How does a protein grip an acidic loop that runs into a strand? Carboxylates are costly to pull out of water, backbone groups need hydrogen-bond partners, and the nonpolar side chains among them are best shielded. This is the problem posed by our target, an AlpA family transcriptional regulator from Micromonosporaceae. Every structure and verdict here comes from computation, with no affinity measured.

The target sequence: MGLASAGMNNVVLVGAAEIRSWLRVSRQRAYQLISRDDFPEPYQVLRMGKVWDLAEVERWMRVHRPNDAGRVKP

The starting binder, a nanobody: DVQLQESGGGLVQAGGSLRLSCAASGSISDFDAMGWWRQAPGKEREFVARILSDGRIILADSVKGRFTISIDSAENTLALQMNRLKPEDTAVYYCFARGPLAYWGQGTQVTVSS

Predicted complex (target, then binder):
Amino acid sequence: MGLASAGMNNVVLVGAAEIRSWLRVSRQRAYQLISRDDFPEPYQVLRMGKVWDLAEVERWMRVHRPNDAGRVKP
Amino acid sequence: DVQLQESGGGLVQAGGSLRLSCAASGSISDFDAMGWWRQAPGKEREFVARILSDGRIILADSVKGRFTISIDSAENTLALQMNRLKPEDTAVYYCFARGPLAYWGQGTQVTVSS
Repeated sequence: MGLASAGMNNVVLVGAAEIRSWLRVSRQRAYQLISRDDFPEPYQVLRMGKVWDLAEVERWMRVHRPNDAGRVKP
Repeated sequence: DVQLQESGGGLVQAGGSLRLSCAASGSISDFDAMGWWRQAPGKEREFVARILSDGRIILADSVKGRFTISIDSAENTLALQMNRLKPEDTAVYYCFARGPLAYWGQGTQVTVSS
């Protein structure tokens, strides 16, 4: 399968608050990281904000923030 | 419901060019962004290029100066022109389009031989 977000399995969705908690950074710093061009595409954009597939965020963290990736949990 | 279909992949020698196309089944005017990601064997997916609804283009550093992204609204297609290809560009290339929801193509293989 090319991308996990293709809907073949249960998708766990996460928002900026979850991502910030795993990164252990300020809100401003989390926003900077999430706004990077190479951060995963949102799974969906809600009126409340963007949500991402947990699996794609974990993958991104393994590459860019390996010391924090172990904190990624549903 | 939107479907994306990539085409134009294949085998090419280093230094060569390929043009990928992505045909959308729905109007692309409804999307905030369209673009490409790629995945090489044994590696994580990586961002390649994005074009925003306001026309801004973002390219990964590794492809700047070599790849060009464009939209043909009349044909409802997204294109990626890839020049001066390198073996490290070998990957499956996935088209995406996003607005309230994100849609992904099935991918097209690009193989660059040395």

Both chains are numbered sequentially, without antibody numbering. At the start, the binder's framework and CDR2 meet the target's loop from D37 to P42, while CDR3 follows that loop into the strand from Y43 to V45. Each mutation is made in the binder's best version so far, the working design.

## Leucine at 99

Is the mutant with G to L at position 99 a poorer binder than the starting design? No, it is predicted to be a better one, and it becomes the working design.

In CDR3, G99 only grazes target V45, and leucine makes no lasting contact. Nearby, binder R98 trades packing on target E41 for V45, and binder L101 gains target Y43. Binder E44 switches its salt bridge from target R62 to R59. Perhaps replacing a flexible glycine steadies the loop.

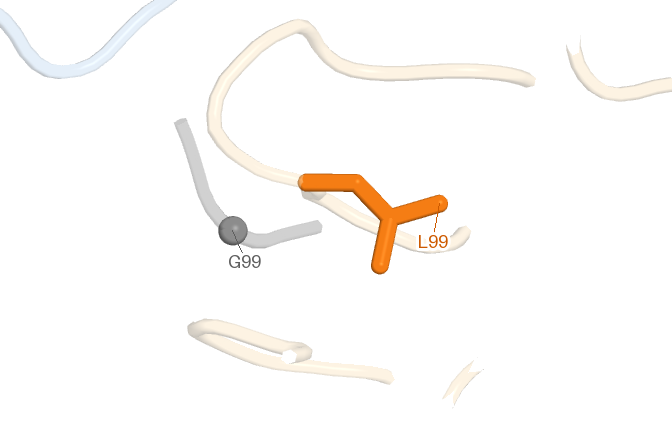
G to L at position 99, with the old side chain gray, the new one orange, and no target residue (blue in other close-ups) near enough to draw. Throughout, dashed lines are the polar contacts of just the one model drawn; some don't hold up in repeat predictions, and the text doesn't count them.

## Tryptophan at 96

Does F to W at position 96 make a better binder? No, the prediction is for a far worse one.

F96, at the base of CDR3, packs against target E41. With tryptophan, no reliable complex emerges. Binder W37 and W104 also press on that glutamate, so there may be no room for a larger ring.

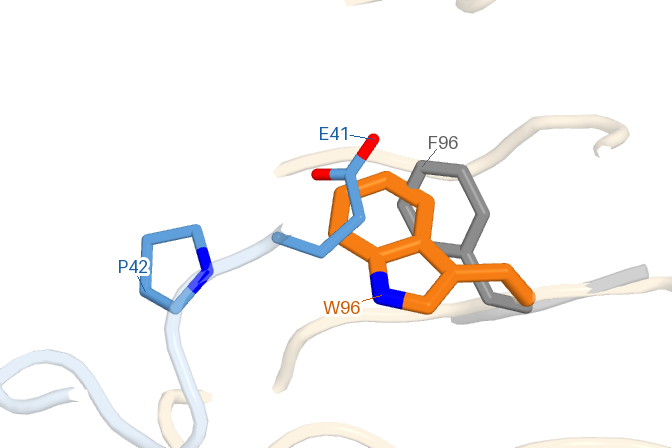
F to W at position 96, overlaid on the earlier pose near target E41 and P42.

## Asparagine at 100

With P to N at position 100, does the binder hold the target more or less avidly? Less avidly, by prediction.

P100 in CDR3 merely brushes the target's strand. Asparagine makes a backbone hydrogen bond with target V45, but binder R98 loses its salt bridge to target E41, and binder A102 stops packing on target Y43. Proline's rigidity may help position its neighbours.

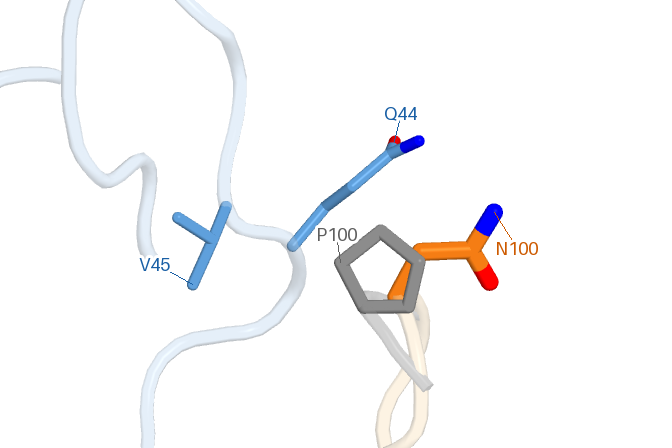
P to N at position 100, beside target Q44 and V45.

## Threonine at 32

Does D to T at position 32 weaken the interaction? Yes, it is predicted to weaken greatly.

D32 in CDR1 hardly reaches target V45, yet the mutant has no dependable pose. So faint a contact cannot explain this; the aspartate may support the binder's own loops.

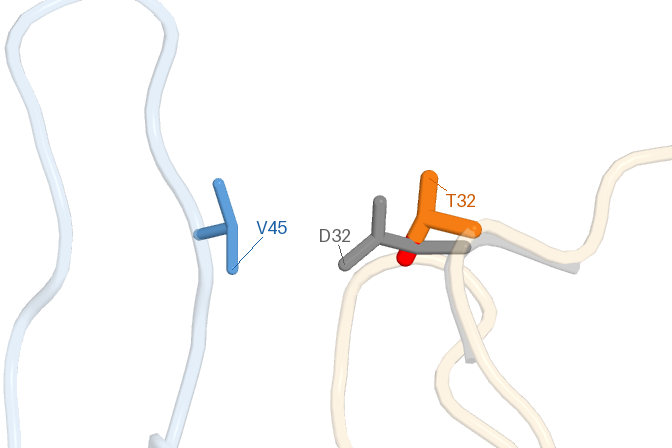
D to T at position 32, near target V45.

## Tryptophan at 101

Would you expect L to W at position 101 to improve, impair or maintain binding? It likely improves it, and we carry W101 forward.

Both side chains pack against target Y43 and Q44 from CDR3, but the indole offers a broader surface, well suited to a tyrosine and a flat amide. Binder R98 also gains a hydrogen bond to the backbone of target P42.

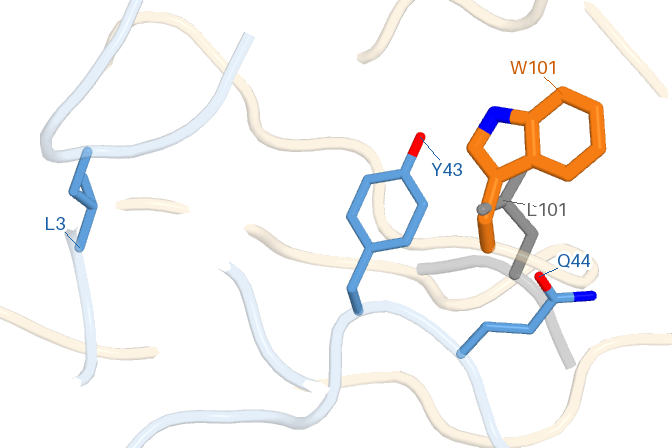
L to W at position 101, with target L3, Y43 and Q44.

## Isoleucine at 50

Does R to I at position 50 favour or disfavour binding? The model has it strongly disfavouring binding.

From CDR2, R50 forms salt bridges with target D37 and E41 and hydrogen-bonds to the D37 backbone. Isoleucine's side chain can do none of this, and the mutant finds no convincing placement. Presumably the two carboxylates need a positive partner.

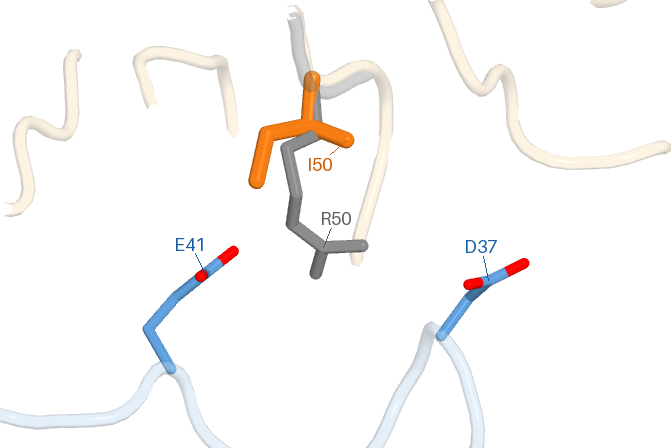
R to I at position 50, overlaid on the earlier pose with target D37 and E41.

## Lysine at 98

Is the mutant with R to K at position 98 a poorer binder than the working design? Yes, it is predicted to be far poorer.

R98 in CDR3 makes a salt bridge with target E41, hydrogen-bonds to the P42 backbone and packs along P42 through V45. Lysine keeps the charge, yet yields no reliable complex. Arginine's flat guanidinium, which donates hydrogen bonds in several directions, may matter beyond its charge.

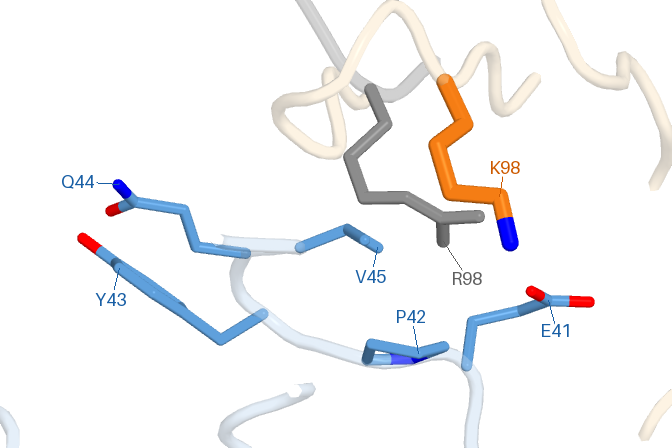
R to K at position 98, beside target E41 through V45.

## Asparagine at 50

Does R to N at position 50 give us a better binder? No, a much worse one is predicted.

Asparagine can donate hydrogen bonds, but it is short and neutral, and again the pose is uncertain. Polarity alone apparently cannot replace an arginine spanning target D37 and E41.

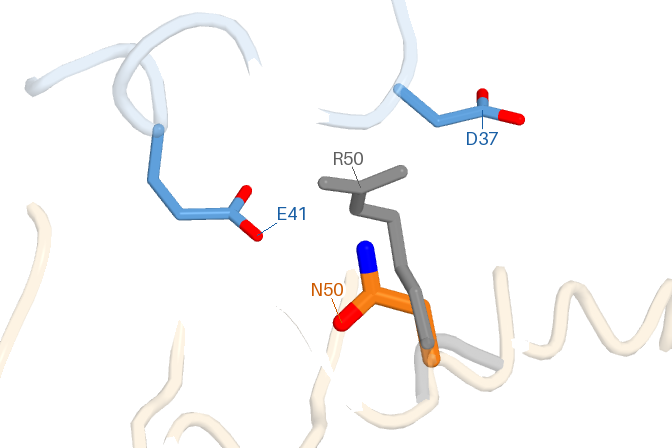
R to N at position 50, overlaid on the earlier pose near target D37 and E41.

## Leucine at 98

Can you tell whether R to L at position 98 makes binding more or less avid? Far less avid, in the model.

Leucine packs only on target P42, giving up the salt bridge to E41, the hydrogen bond and the packing along the strand. Binder P100 picks up packing and a backbone hydrogen bond with target V45, and binder R45 meets target M1, but these seem poor compensation.

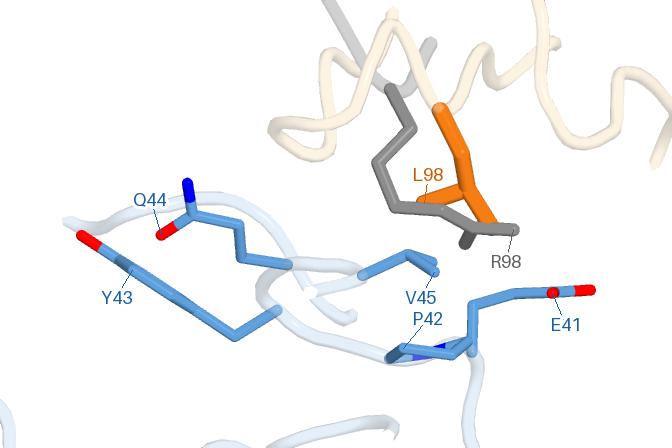
R to L at position 98, with target E41 through V45.

## Glycine at 101

Does W to G at position 101 weaken the interaction? Yes, the computed interaction is much weaker.

Where tryptophan covers target Y43 and Q44, glycine scarcely makes contact, and the binder shifts. The backbone hydrogen bond from binder A102 slips from target Y43 to P42, while binder R98 loses its own bond to P42. The large side chain seems to help keep CDR3 in register.

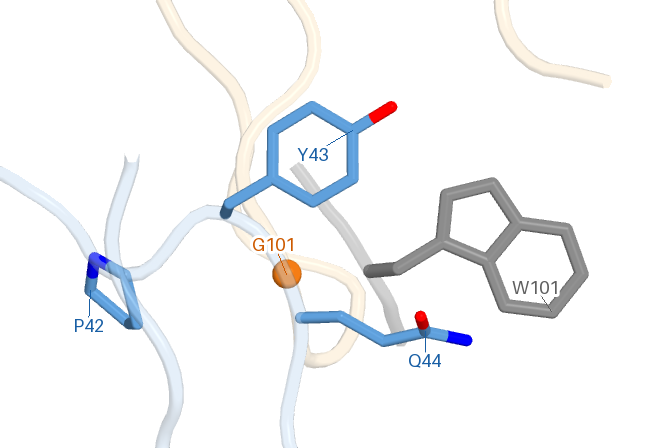
W to G at position 101, with the old binder overlaid on the new pose near target P42, Y43 and Q44.

## Glycine at 96

What is your estimate for F to G at position 96: improved, impaired or maintained binding? It is likely to be severely impaired.

The ring that packs on target E41 is gone, and no trustworthy pose remains. Since tryptophan also fares badly, this position appears to need something close to phenylalanine's size.

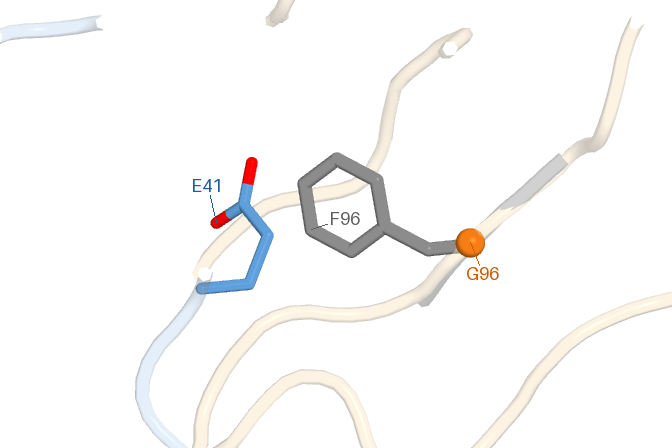
F to G at position 96, overlaid on the earlier pose beside target E41.

## Leucine at 102

Does A to L at position 102 favour or disfavour binding? It is predicted to favour binding, and L102 joins the working design.

In CDR3, alanine packs on target Y43 and shares a backbone hydrogen bond with it. Leucine keeps both contacts and also reaches target E41. Even a glutamate has a nonpolar stem, and covering it plausibly supplies the gain.

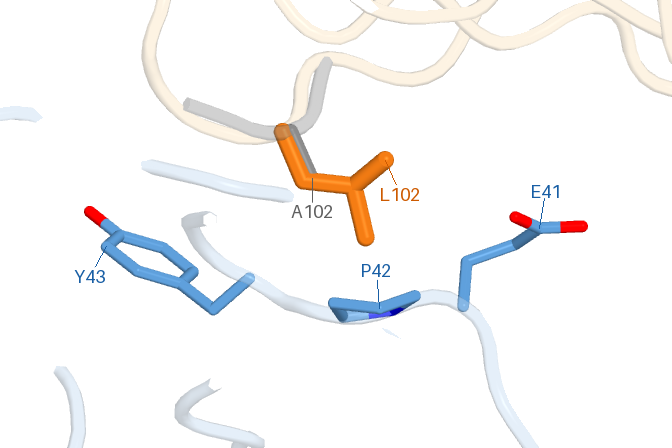
A to L at position 102, with target E41, P42 and Y43.

## Threonine at 102

Does L to T at position 102 leave us with a poorer binder? Yes, a far poorer one by prediction.

Threonine keeps the backbone bond with target Y43 and adds a hydrogen bond to the P42 backbone, but stops packing on E41 and Y43. Binder R98 loses its bond to that same proline, along with its packing on target Q44. The small polar side chain may both cover too little and compete with the arginine.

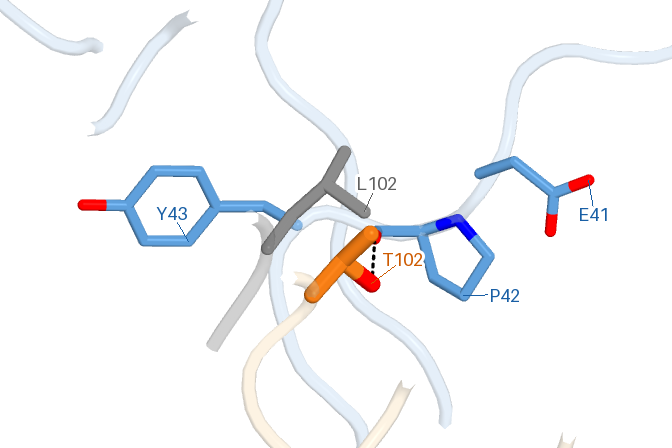
L to T at position 102, beside target E41, P42 and Y43.

## Threonine at 98

Does R to T at position 98 make this a better binder? No, it is predicted to be worse.

Threonine only skims target P42 and V45, with no salt bridge to E41, and binder R50 loses its bridge to target D37. Binder D32 and P100 gain contacts with target V45. The penalty is smaller than for lysine or leucine, which the contacts do not clearly explain.

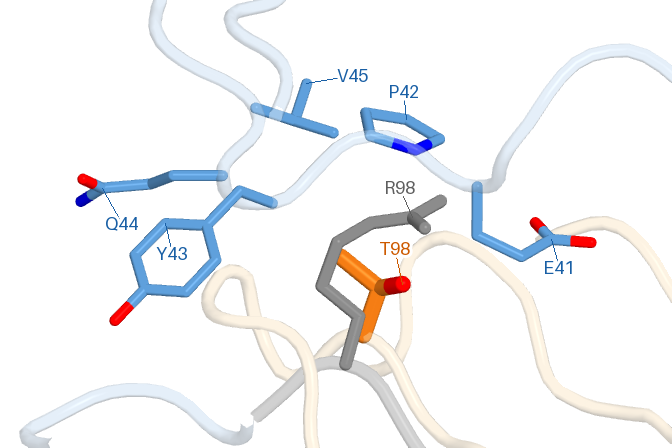
R to T at position 98, with target E41 through V45.

## Valine at 100

Is the target bound more or less avidly after P to V at position 100? Less avidly, the model suggests.

Proline lightly touches target Y43 and Q44, whereas valine's backbone hydrogen-bonds to Q44. Binder Y94 and W104 also gain packing on target G2 and A4. Added contacts do not explain a decline, but as with asparagine, losing proline's constraint may outweigh them.

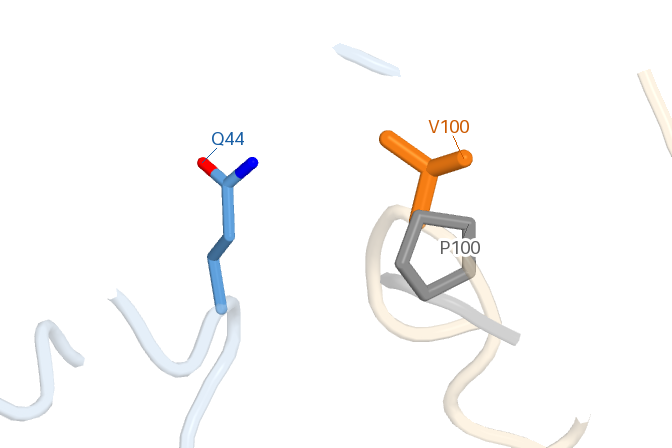
P to V at position 100, next to target Q44.

## Isoleucine at 102

Does L to I at position 102 weaken the interaction? No, the predicted interaction is essentially unaffected, and we keep leucine.

Isoleucine preserves the packing on target E41 and Y43 and the backbone bond with Y43. It branches like threonine, so nonpolar bulk seems to count for more here than branching.

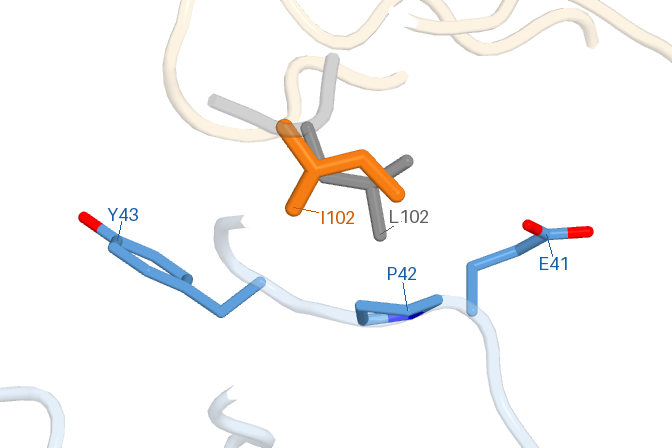
L to I at position 102, with target E41, P42 and Y43.

## Glycine at 98

Should R to G at position 98 improve, impair or maintain binding? It likely impairs binding greatly.

Glycine has no side chain to pair with target E41 or lie along P42 through V45, and no credible complex forms. None of the replacements matches arginine, probably because none combines its charge, reach and hydrogen bonding.

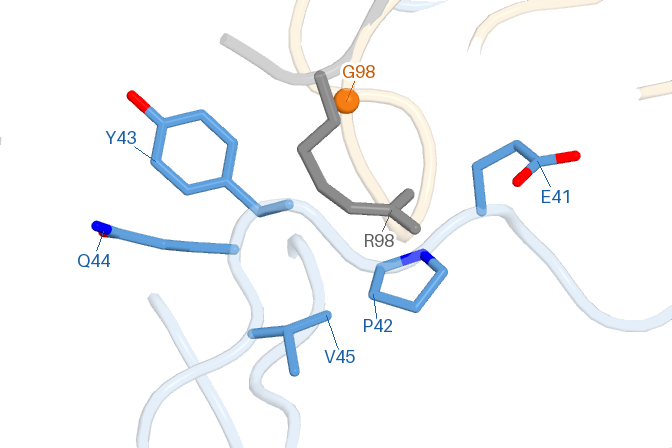
R to G at position 98, overlaid on the earlier pose with target E41 through V45.

## What this target wants

The best design carries G to L at position 99, L to W at position 101 and A to L at position 102. It is predicted to bind far better than the start, with a confidently modelled interface.

Its sequence: DVQLQESGGGLVQAGGSLRLSCAASGSISDFDAMGWWRQAPGKEREFVARILSDGRIILADSVKGRFTISIDSAENTLALQMNRLKPEDTAVYYCFARLPWLYWGQGTQVTVSS

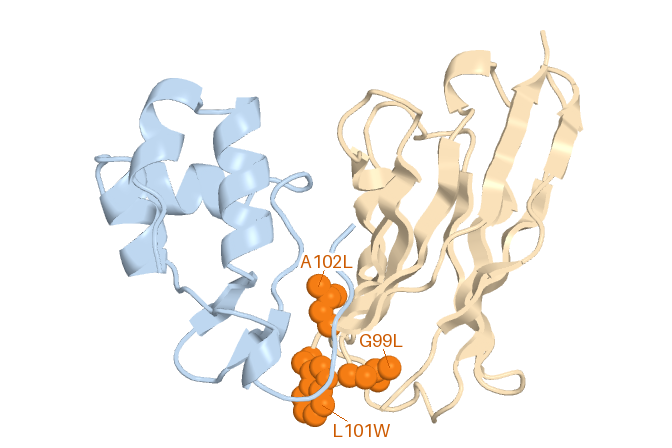
The final complex, with the target pale blue, the binder pale orange and the mutated side chains as orange spheres.

So what do the predictions favour? They centre on target E41, paired with binder R50 and R98 and enclosed by binder W37, F96, L102 and W104. R50 also holds target D37, and R98 follows the strand. The binder's framework adds untested contacts, including F47 on target D37 and D38, and salt bridges from E44 to target R59 and from R45 to target E56.

On the binder, they favour arginine at 50 and 98, phenylalanine at 96, a broad aromatic at 101 against target Y43, and leucine or isoleucine at 102 with its backbone bonded to that tyrosine. D32, L99 and P100 are preferred despite little direct contact, perhaps for shaping the loops. The predictions argue against replacing either arginine, even with lysine at 98, resizing F96, stripping the side chain from 101, or putting a small polar residue at 102. An extra hydrogen bond is no guarantee of a gain.